# Mutating a nanobody against a Mycena glycoside hydrolase family 81 protein

The surface this nanobody covered on its target, a glycoside hydrolase family 81 protein from Mycena, comprised one face of a helix, neighbouring strands rich in aromatic residues, and a loop near the N-terminus.

Target sequence: MRFSATLAVLASVVGFATAADNRLLYQLPSSETPVSFAVAFGNACASYAPALGAGLTFRYFQVQPGNFQGQNTETQAKIFCSFQDAAGVASLFTNEVATSVGATAL

Starting nanobody: EVQLVESGGGVVQPGGSLRLSCAASGFSDSYPMLYWYRQAAGIERELIAAITTNGALGYVDSVKGRFTISRDNSENTMYLQMNSLRAEDTGLYYCATETTFYDDTDDIYWGQGTLVTVSS

Modelled complex:
């Protein structure tokens, strides 16, 4: 079984019906903007050694500025960090990676 | 449906320059962040640059001062100007955008990538 790049139209219909929200709310480090944090968090996620050492493959990350009400767009973000196994089963490392780059769970 | 098409890759000498383009279709310019990634053979994709709709910029240290990300919202196009290229910049370059899906499904949109080869 292999992940391949696939147009999302069909997947979005199925995923929309069964999807869970994996985003967690974090306070960004005071030294970071949302965009600078996205670069730091995204790279820390993609290179996260415990996941890679377990044989998982980086899937994707997300940094969306602001809280779930659209407020605090310069200081908070909804984030996640996702890996997958050979069968396509996802594992999240959001808390570990966010902490490693200085963000604080809210 | 979102489609991303990268272009502008090629073979260049060390110290040379290239300008990559990412043309997007099927999404509005209200996506808050756009990204450039690169992938060398045998390595995971590396996020190297990000830009917001308001023009805020982010880079990894290895490309700061050499690469410039920009966007033209009227054309739904993002660019990566790459100067002072080095052999370690060789790889497949992808653009990516945020997705509206936050679950375990495989819903990220990647382009096909554009190959950059920096060889002496």
């Amino acid at each position: 079984m292999r992940f391949s790049a696939t147009l999302a139209v069909l997947a979005s219909v199925v995923g929309f019906a069964t999807a869970a929200d994996n985003r967690l709310l974090y306070q960004l480090p005071s030294s970071e903007t949302p965009v600078s944090f996205a670069v730091a968090f995204g790279n820390a996620c993609a290179s996260y050694a415990p996941a890679l050492g377990a044989g998982l493959t980086f899937r994707y990350f997300q940094v969306q500025p602001g809280n779930f009400q659209g407020q605090n767009t310069e200081t908070q973000a909804k984030i996640f960090c996702s890996f997958q196994d050979a069968a396509g089963v996802a594992s999240l490392f959001t808390n570990e990676v966010a902490t490693s780059v200085g963000a604080t769970a809210l | 449906e979102v489609q991303l098409v990268e272009s502008g890759g090629g073979v260049v000498q060390p110290g040379g320059s290239l300008r990559l383009s990412c043309a997007a279709s099927g999404f509005s310019d209200s996506y808050p962040m756009l990204y450039w990634y690169r992938q060398a053979a045998g390595i995971e994709r590396e996020l190297i640059a990000a830009i917001t709709t308001n023009g805020a910029l982010g880079y990894v240290d290895s490309v700061k001062g050499r690469f410039t990300i920009s966007r033209d919202n009227s054309e739904n196009t993002m660019y990566l100007q790459m100067n002072s290229l080095r052999a370690e910049d060789t790889g497949l370059y992808y653009c990516a955008t945020e997705t509206t899906f936050y679950d375990d499904t495989d819903d990220i949109y990647w382009g096909q990538g554009t190959l950059v080869t920096v060889s002496s």

Every structure and binding outcome here was computed, not measured. Numbering runs sequentially along each chain rather than following an antibody scheme. Each step mutated the working design, meaning the best one so far.

## 1. Thr52Asp

Predicted affinity after Thr52Asp stood above that of the starting nanobody, and the mutation was kept. Both versions of this CDR2 residue rested against Val35 on the target helix, while binder Asp104 lost its hydrogen bond to target Asn22. These contacts did not explain the gain.

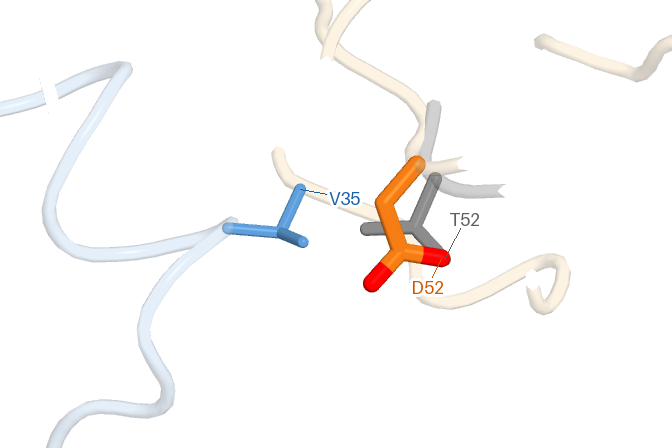
Thr52Asp beside target Val35, with the old side chain gray, the new one orange and the target blue. Here and below, any dashes link polar atoms that lie close in one sampled model; the text follows the consensus of the predictions, so the two can differ.

## 2. Asp106Pro

For modelled binding, Asp106Pro in CDR3 was roughly neutral and was not kept. Proline exchanged a backbone hydrogen bond to target Arg59 for packing against target Tyr60 and Phe80, and binder Met33 left target Pro65. Gains and losses may have cancelled.

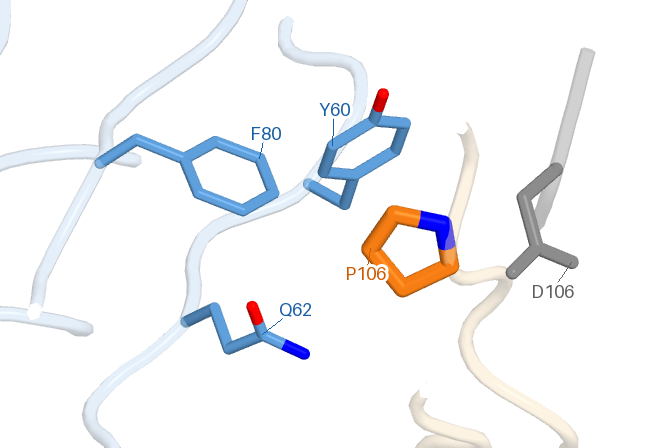
Asp106Pro near target Tyr60, Gln62 and Phe80, with the old binder overlaid on the new pose.

## 3. Tyr102Asp

With Tyr102Asp, predicted binding went down. The CDR3 tyrosine had lain against target Asp21, Arg23, Gln62, Gln64 and Phe80, hydrogen bonding to Gln64 and, through the backbone, Asn22. Aspartate held no lasting contact, probably being too small to span that patch, and binder Asp104 lost its backbone bond to target Arg59.

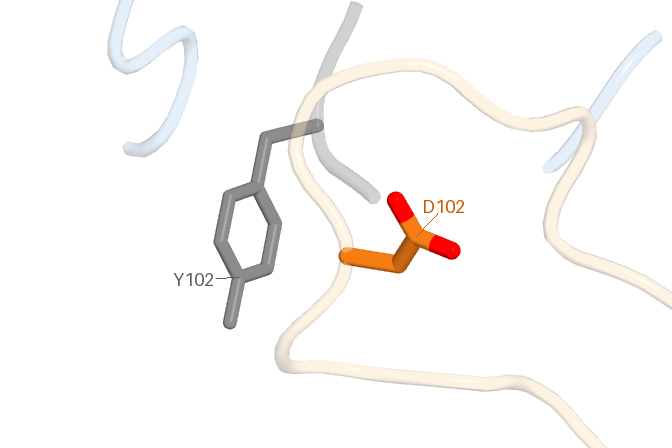
Tyr102Asp, with the old binder overlaid on the new pose and no target residue close enough to draw.

## 4. Ile51His

The prediction for Ile51His was much weaker binding. This CDR2 isoleucine only grazed target Val35, and histidine made no stable contact, although binder Asp104 regained its bond to target Asn22. Since this position usually faces a nanobody's core, a polar ring may have disturbed the loop's support.

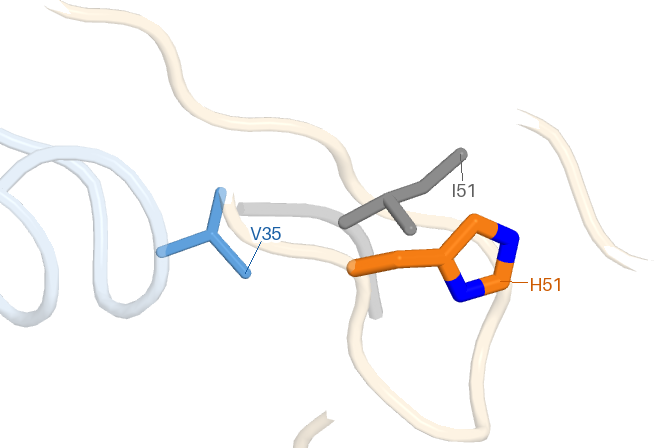
Ile51His beside target Val35.

## 5. Ala50Pro and Tyr102His

Relative to the working design, Ala50Pro with Tyr102His gave a far poorer predicted binder. Binder Ala50 had brushed target Val35 and Val39, and Tyr102 had bridged the target's loop and strands, but the variant could not be placed reliably. Strand distortion by proline or loss of the tyrosine could have been responsible.

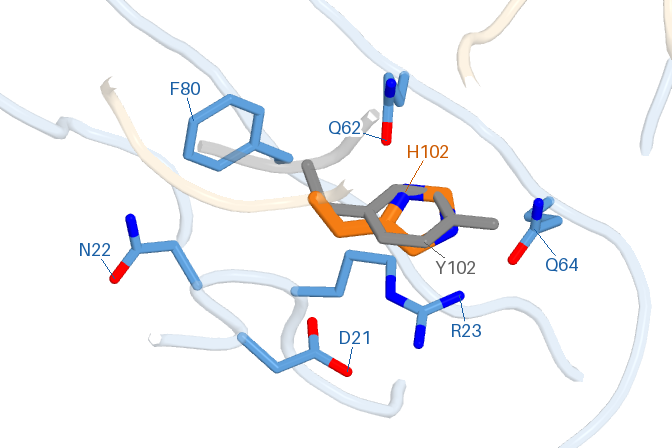
Tyr102His with target Asp21, Asn22, Arg23, Gln62, Gln64 and Phe80.

## 6. Gly58Ile

Computed binding suffered badly with Gly58Ile. The CDR2 glycine had sat just within reach of target Val35, Ser36 and Val39, and the mutant had no dependable binding orientation. A bulky, branched side chain probably crowded the helix.

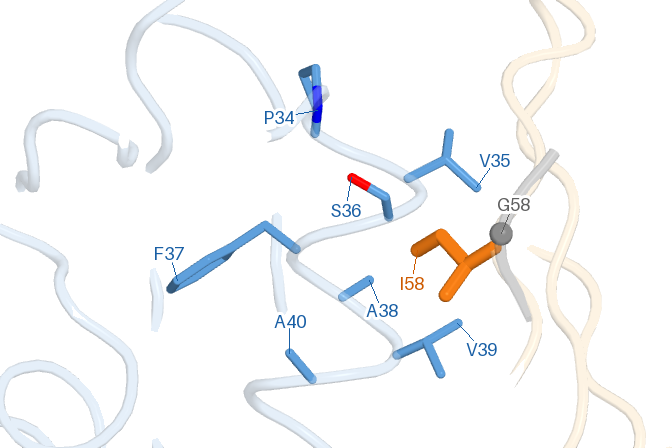
Gly58Ile overlaid on the earlier pose, beside target residues Pro34 through Ala40.

## 7. Ala56Lys

Expected affinity after Ala56Lys stood about level with the working design, so alanine stayed. Lysine preserved this CDR2 position's contact with target Val35 and added a salt bridge to target Glu74. Exposed ion pairs compete with water, which may be why it brought no clear benefit.

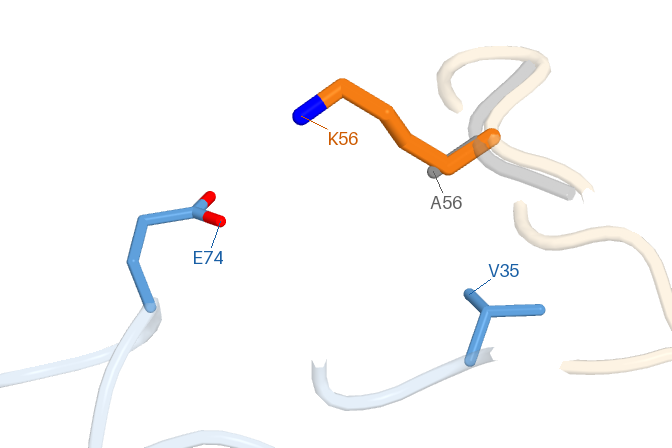
Ala56Lys with target Val35 and Glu74.

## 8. Asp103Tyr

For predicted binding, Asp103Tyr in CDR3 was detrimental. The backbone hydrogen bond to target Tyr60 survived, and binder Pro32 and Glu98 even gained contacts with target Pro65 and Gln64, respectively. The contacts left the decline unexplained.

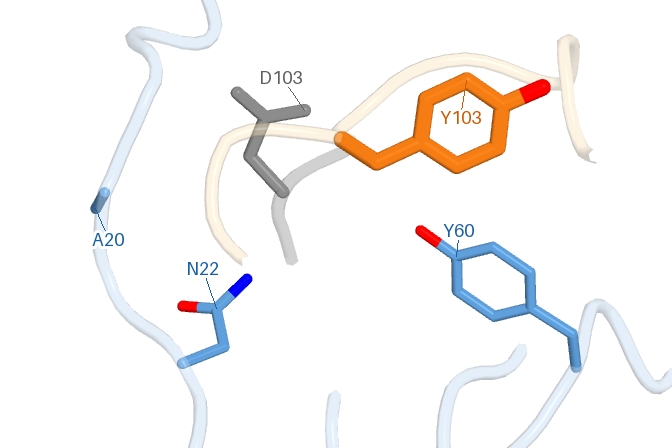
Asp103Tyr with target Ala20, Asn22 and Tyr60.

## 9. Ala56Ser and Gly58Lys

With Ala56Ser and Gly58Lys together, modelled binding went down. Serine loosened the contact with target Val35, while lysine pressed against target Val35, Ser36 and Val39, which glycine had only skimmed. Binder Tyr102 also lost its backbone pairing with target Asn22. Bulk beside the helix may have shifted the nanobody, though neither mutation was isolated.

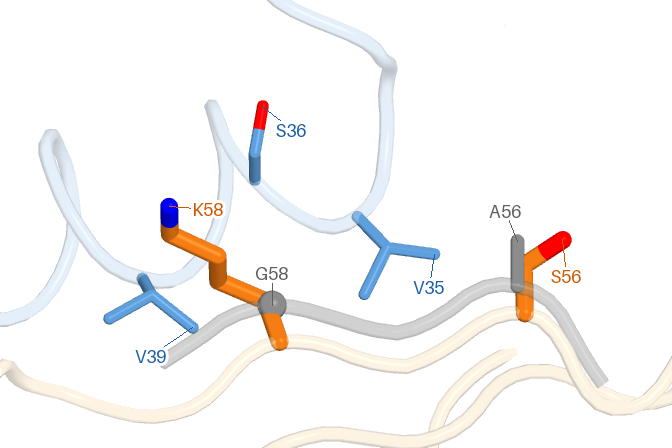
Gly58Lys and Ala56Ser beside target Val35, Ser36 and Val39.

## 10. Asp103Ile

On this prediction, Asp103Ile made binding much weaker. The backbone bond to target Tyr60 gave way to a faint touch on target Ala20, and binder Tyr102 lost its backbone pairing with target Asn22. As tyrosine had also done worse here, the small, polar aspartate may have helped shape CDR3.

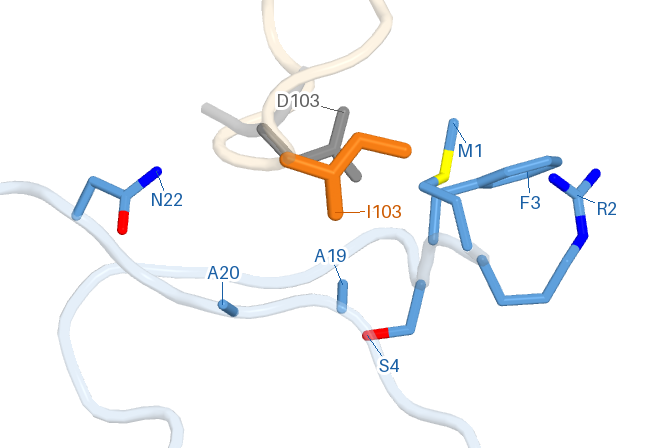
Asp103Ile with target Met1 through Ser4, Ala19, Ala20 and Asn22.

## 11. Tyr59Val and Ile108Glu

Compared with the working design, Tyr59Val plus Ile108Glu made a far poorer binder in the model. Binder position 59 stayed marginal to target Val39, but glutamate abandoned isoleucine's packing against target Tyr60. Binder Leu47 lost its backbone bond to target Asn43, while binder Tyr37 and Glu98 picked up target Phe61 and Gln64. Charge beside an aromatic patch was a plausible cause, although Tyr59Val could have contributed.

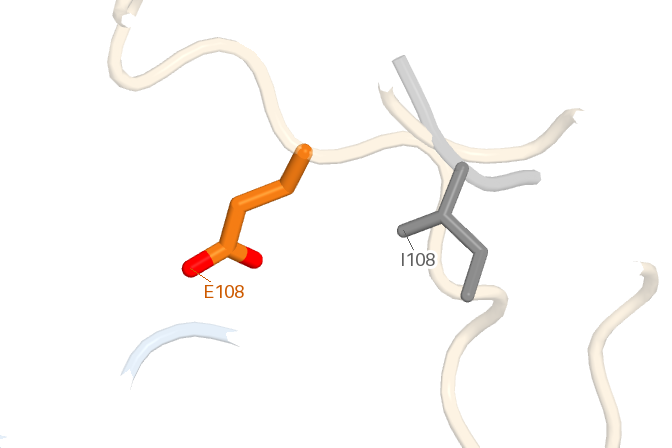
Ile108Glu, with the old binder overlaid on the new pose and no target residue near enough to show.

## 12. Glu98Asn

Predicted binding improved with Glu98Asn, which joined the working design. The CDR3 glutamate had leaned on target Gln62, whereas asparagine hydrogen bonded to the backbone of target Phe61. Binder Asp104 also recovered its bond to target Asn22. A short amide, able to donate and accept hydrogen bonds, probably suited the exposed strand backbone.

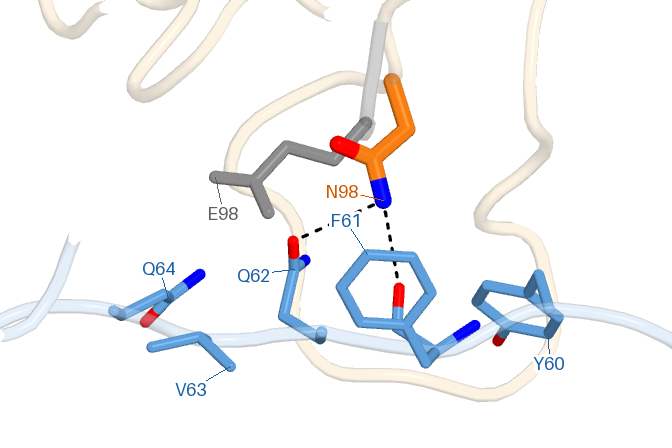
Glu98Asn along target residues Tyr60 through Gln64.

## 13. Asp104Glu

Computed affinity after Asp104Glu was essentially level, and aspartate was retained. Glutamate kept this CDR3 position's backbone bond to target Arg59 but traded the hydrogen bond to target Asn22 for contact with target Ala90, while binder Met33 reached target Val63. The exchange was apparently even.

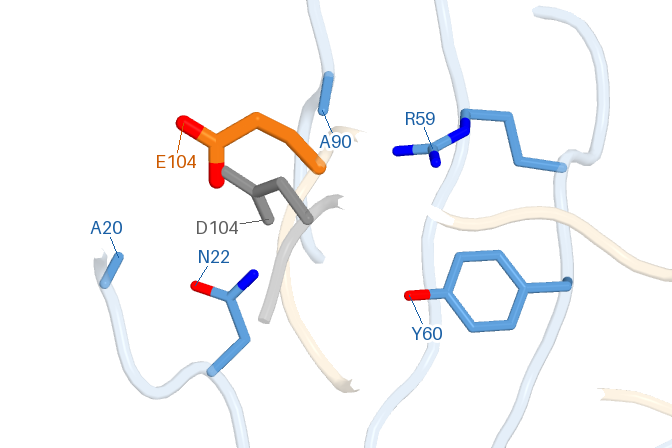
Asp104Glu with target Ala20, Asn22, Arg59, Tyr60 and Ala90.

## 14. Thr99Leu

For expected binding, Thr99Leu in CDR3 was about neutral and was not adopted. Leucine made no persistent contact, and the backbone bonds from binder Thr99 and Phe101 to target Gln62 disappeared, suggesting that they had contributed little overall.

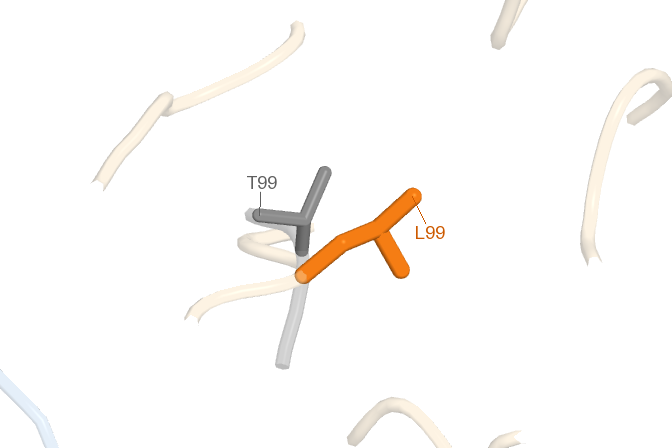
Thr99Leu, with no target residue within drawing range.

## 15. Asp106Pro and Ile108Met

With Asp106Pro and Ile108Met, predicted binding went up, and both were carried forward. Each old residue had contacted target Tyr60. Proline now also met target Phe80 and made a backbone bond to Arg59, while methionine spread across target Phe58, Tyr60 and Phe61.

The rest of CDR3 adjusted. Binder Asn98 gained contact with target Tyr60, and binder Thr105 a backbone bond to target Arg59. Binder Phe101 took over target Arg23 from Tyr102, and these two aromatics lost backbone bonds to target Gln62 and Asn22, respectively. Broader nonpolar coverage of the strands probably helped. Proline alone had been neutral in an earlier design and methionine was never tried alone, so the credit went to the pair.

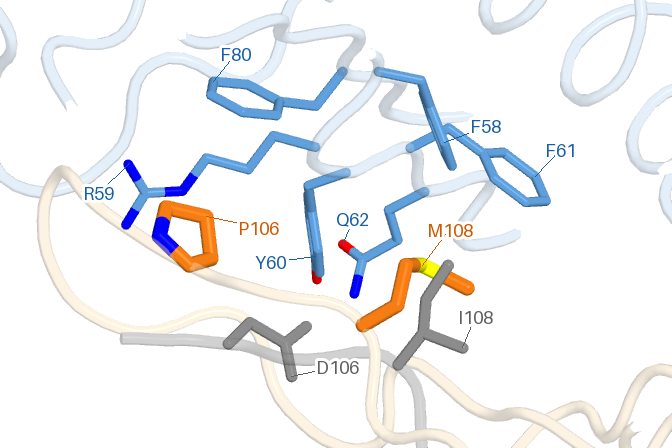
Asp106Pro and Ile108Met against target Phe58 through Gln62 and Phe80.

## 16. Asp104Glu

On the updated working design, Asp104Glu was predicted to make binding no different, and it was left out. Aspartate now only skirted target Thr18 and Ala19, and glutamate only Thr18, so the extra length probably had little to act on.

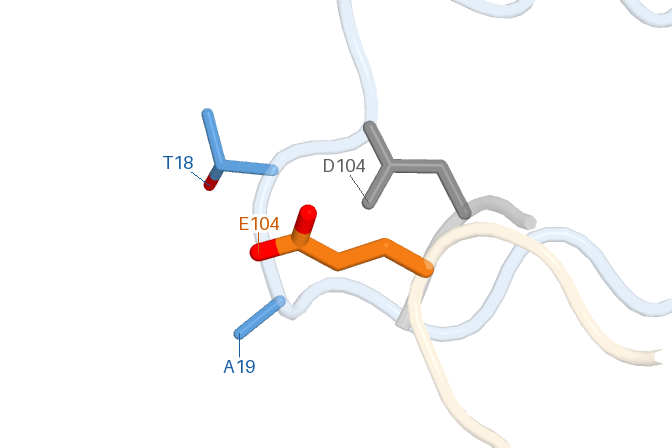
Asp104Glu near target Thr18 and Ala19.

## 17. Asn98Phe and Pro106Val

Relative to the working design, Asn98Phe with Pro106Val gave a poorer modelled binder. Phenylalanine lay against target Phe61 and Gln62 but lacked asparagine's bond to the Phe61 backbone. Valine still covered target Tyr60 and Phe80, with its backbone bond going to Tyr60 instead of Arg59. Binder Thr105 and Asp107 lost interactions with target Arg59, as did binder Phe101 with target Arg23. Either mutation could have unsettled the loop.

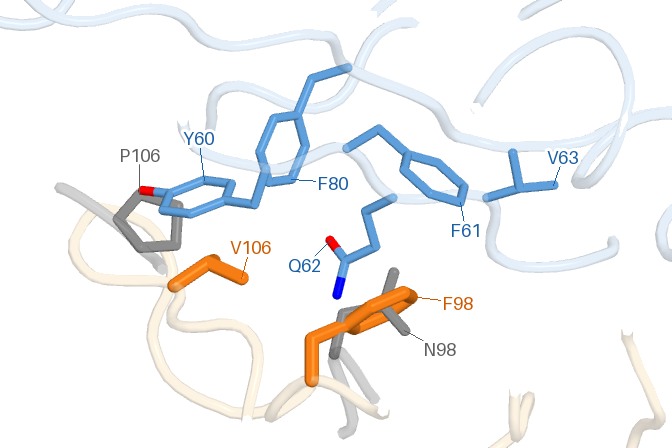
Pro106Val and Asn98Phe with target Tyr60 through Val63 and Phe80.

## 18. Asn98Ile

Predicted binding suffered with Asn98Ile. Isoleucine touched target Tyr60 and Gln62, but its side chain could not hydrogen bond to the target Phe61 backbone. Binder Thr105 and Pro106 lost their backbone bonds to target Arg59, and binder Met33 left target Ala38. This suggested that asparagine's bond helped align CDR3 in a way packing could not.

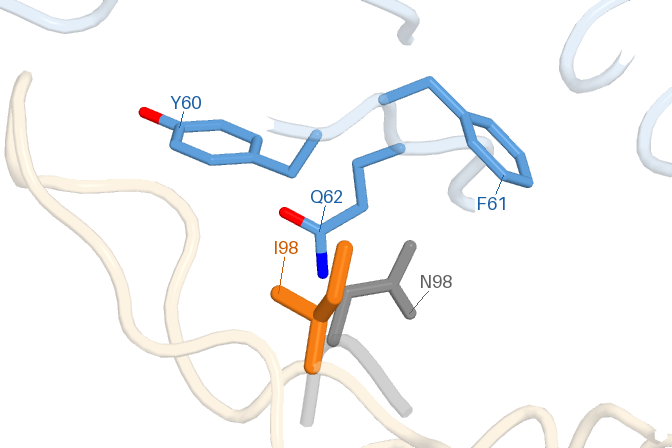
Asn98Ile with target Tyr60, Phe61 and Gln62.

## 19. Leu57Lys

Modelled affinity after Leu57Lys stood about level, leaving the working design unchanged. Both residues made only glancing contact with target Val35, and binder Ala56 lost its packing there. This CDR2 side chain probably faced mostly solvent.

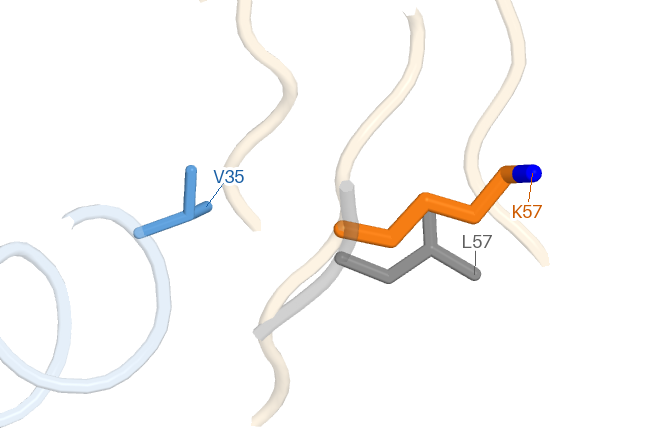
Leu57Lys beside target Val35.

## The resulting design and what the target favored

The best design carried Thr52Asp, Glu98Asn, Asp106Pro and Ile108Met. It was predicted to bind far better than the start, with a confidently modelled interface.

Final nanobody: EVQLVESGGGVVQPGGSLRLSCAASGFSDSYPMLYWYRQAAGIERELIAAIDTNGALGYVDSVKGRFTISRDNSENTMYLQMNSLRAEDTGLYYCATNTTFYDDTPDMYWGQGTLVTVSS

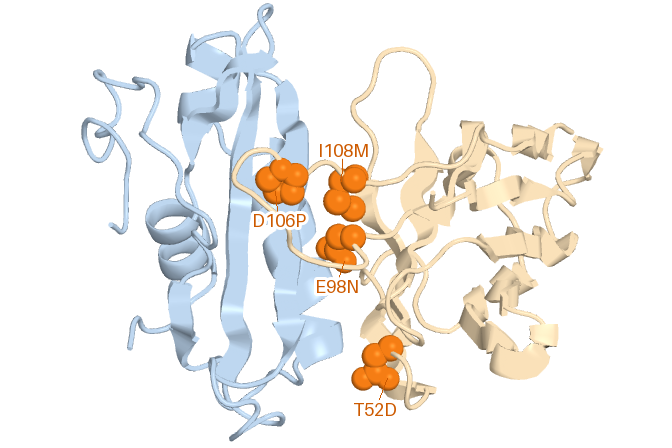
The whole final complex, with the target pale blue, the binder pale orange and the mutated side chains as orange spheres.

On the target's strands, the predictions favored nonpolar coverage combined with backbone hydrogen bonds. Binder Pro106 and Met108 together covered the aromatic patch, Tyr35 and Leu47 met target Phe61, and the short amide of Asn98 bonded to its backbone. Binder Thr105, Pro106 and Asp107 held target Arg59, the last through a salt bridge, while binder Phe101 lay against target Asp21, Arg23 and Phe80.

The target helix was covered by binder Met33, Leu47, Asp52 and Ala56. Here the predictions favored aspartate over threonine at 52 and keeping Ile51 and Gly58, despite their scant contacts. Elsewhere on the binder, they argued against hydrophobic residues at 98, bulky ones at 103, aspartate in place of Tyr102 and, less certainly, a charge at 108. The single mutations tried at binder positions 56, 57, 99 and 104 made little predicted difference, even when one added a salt bridge.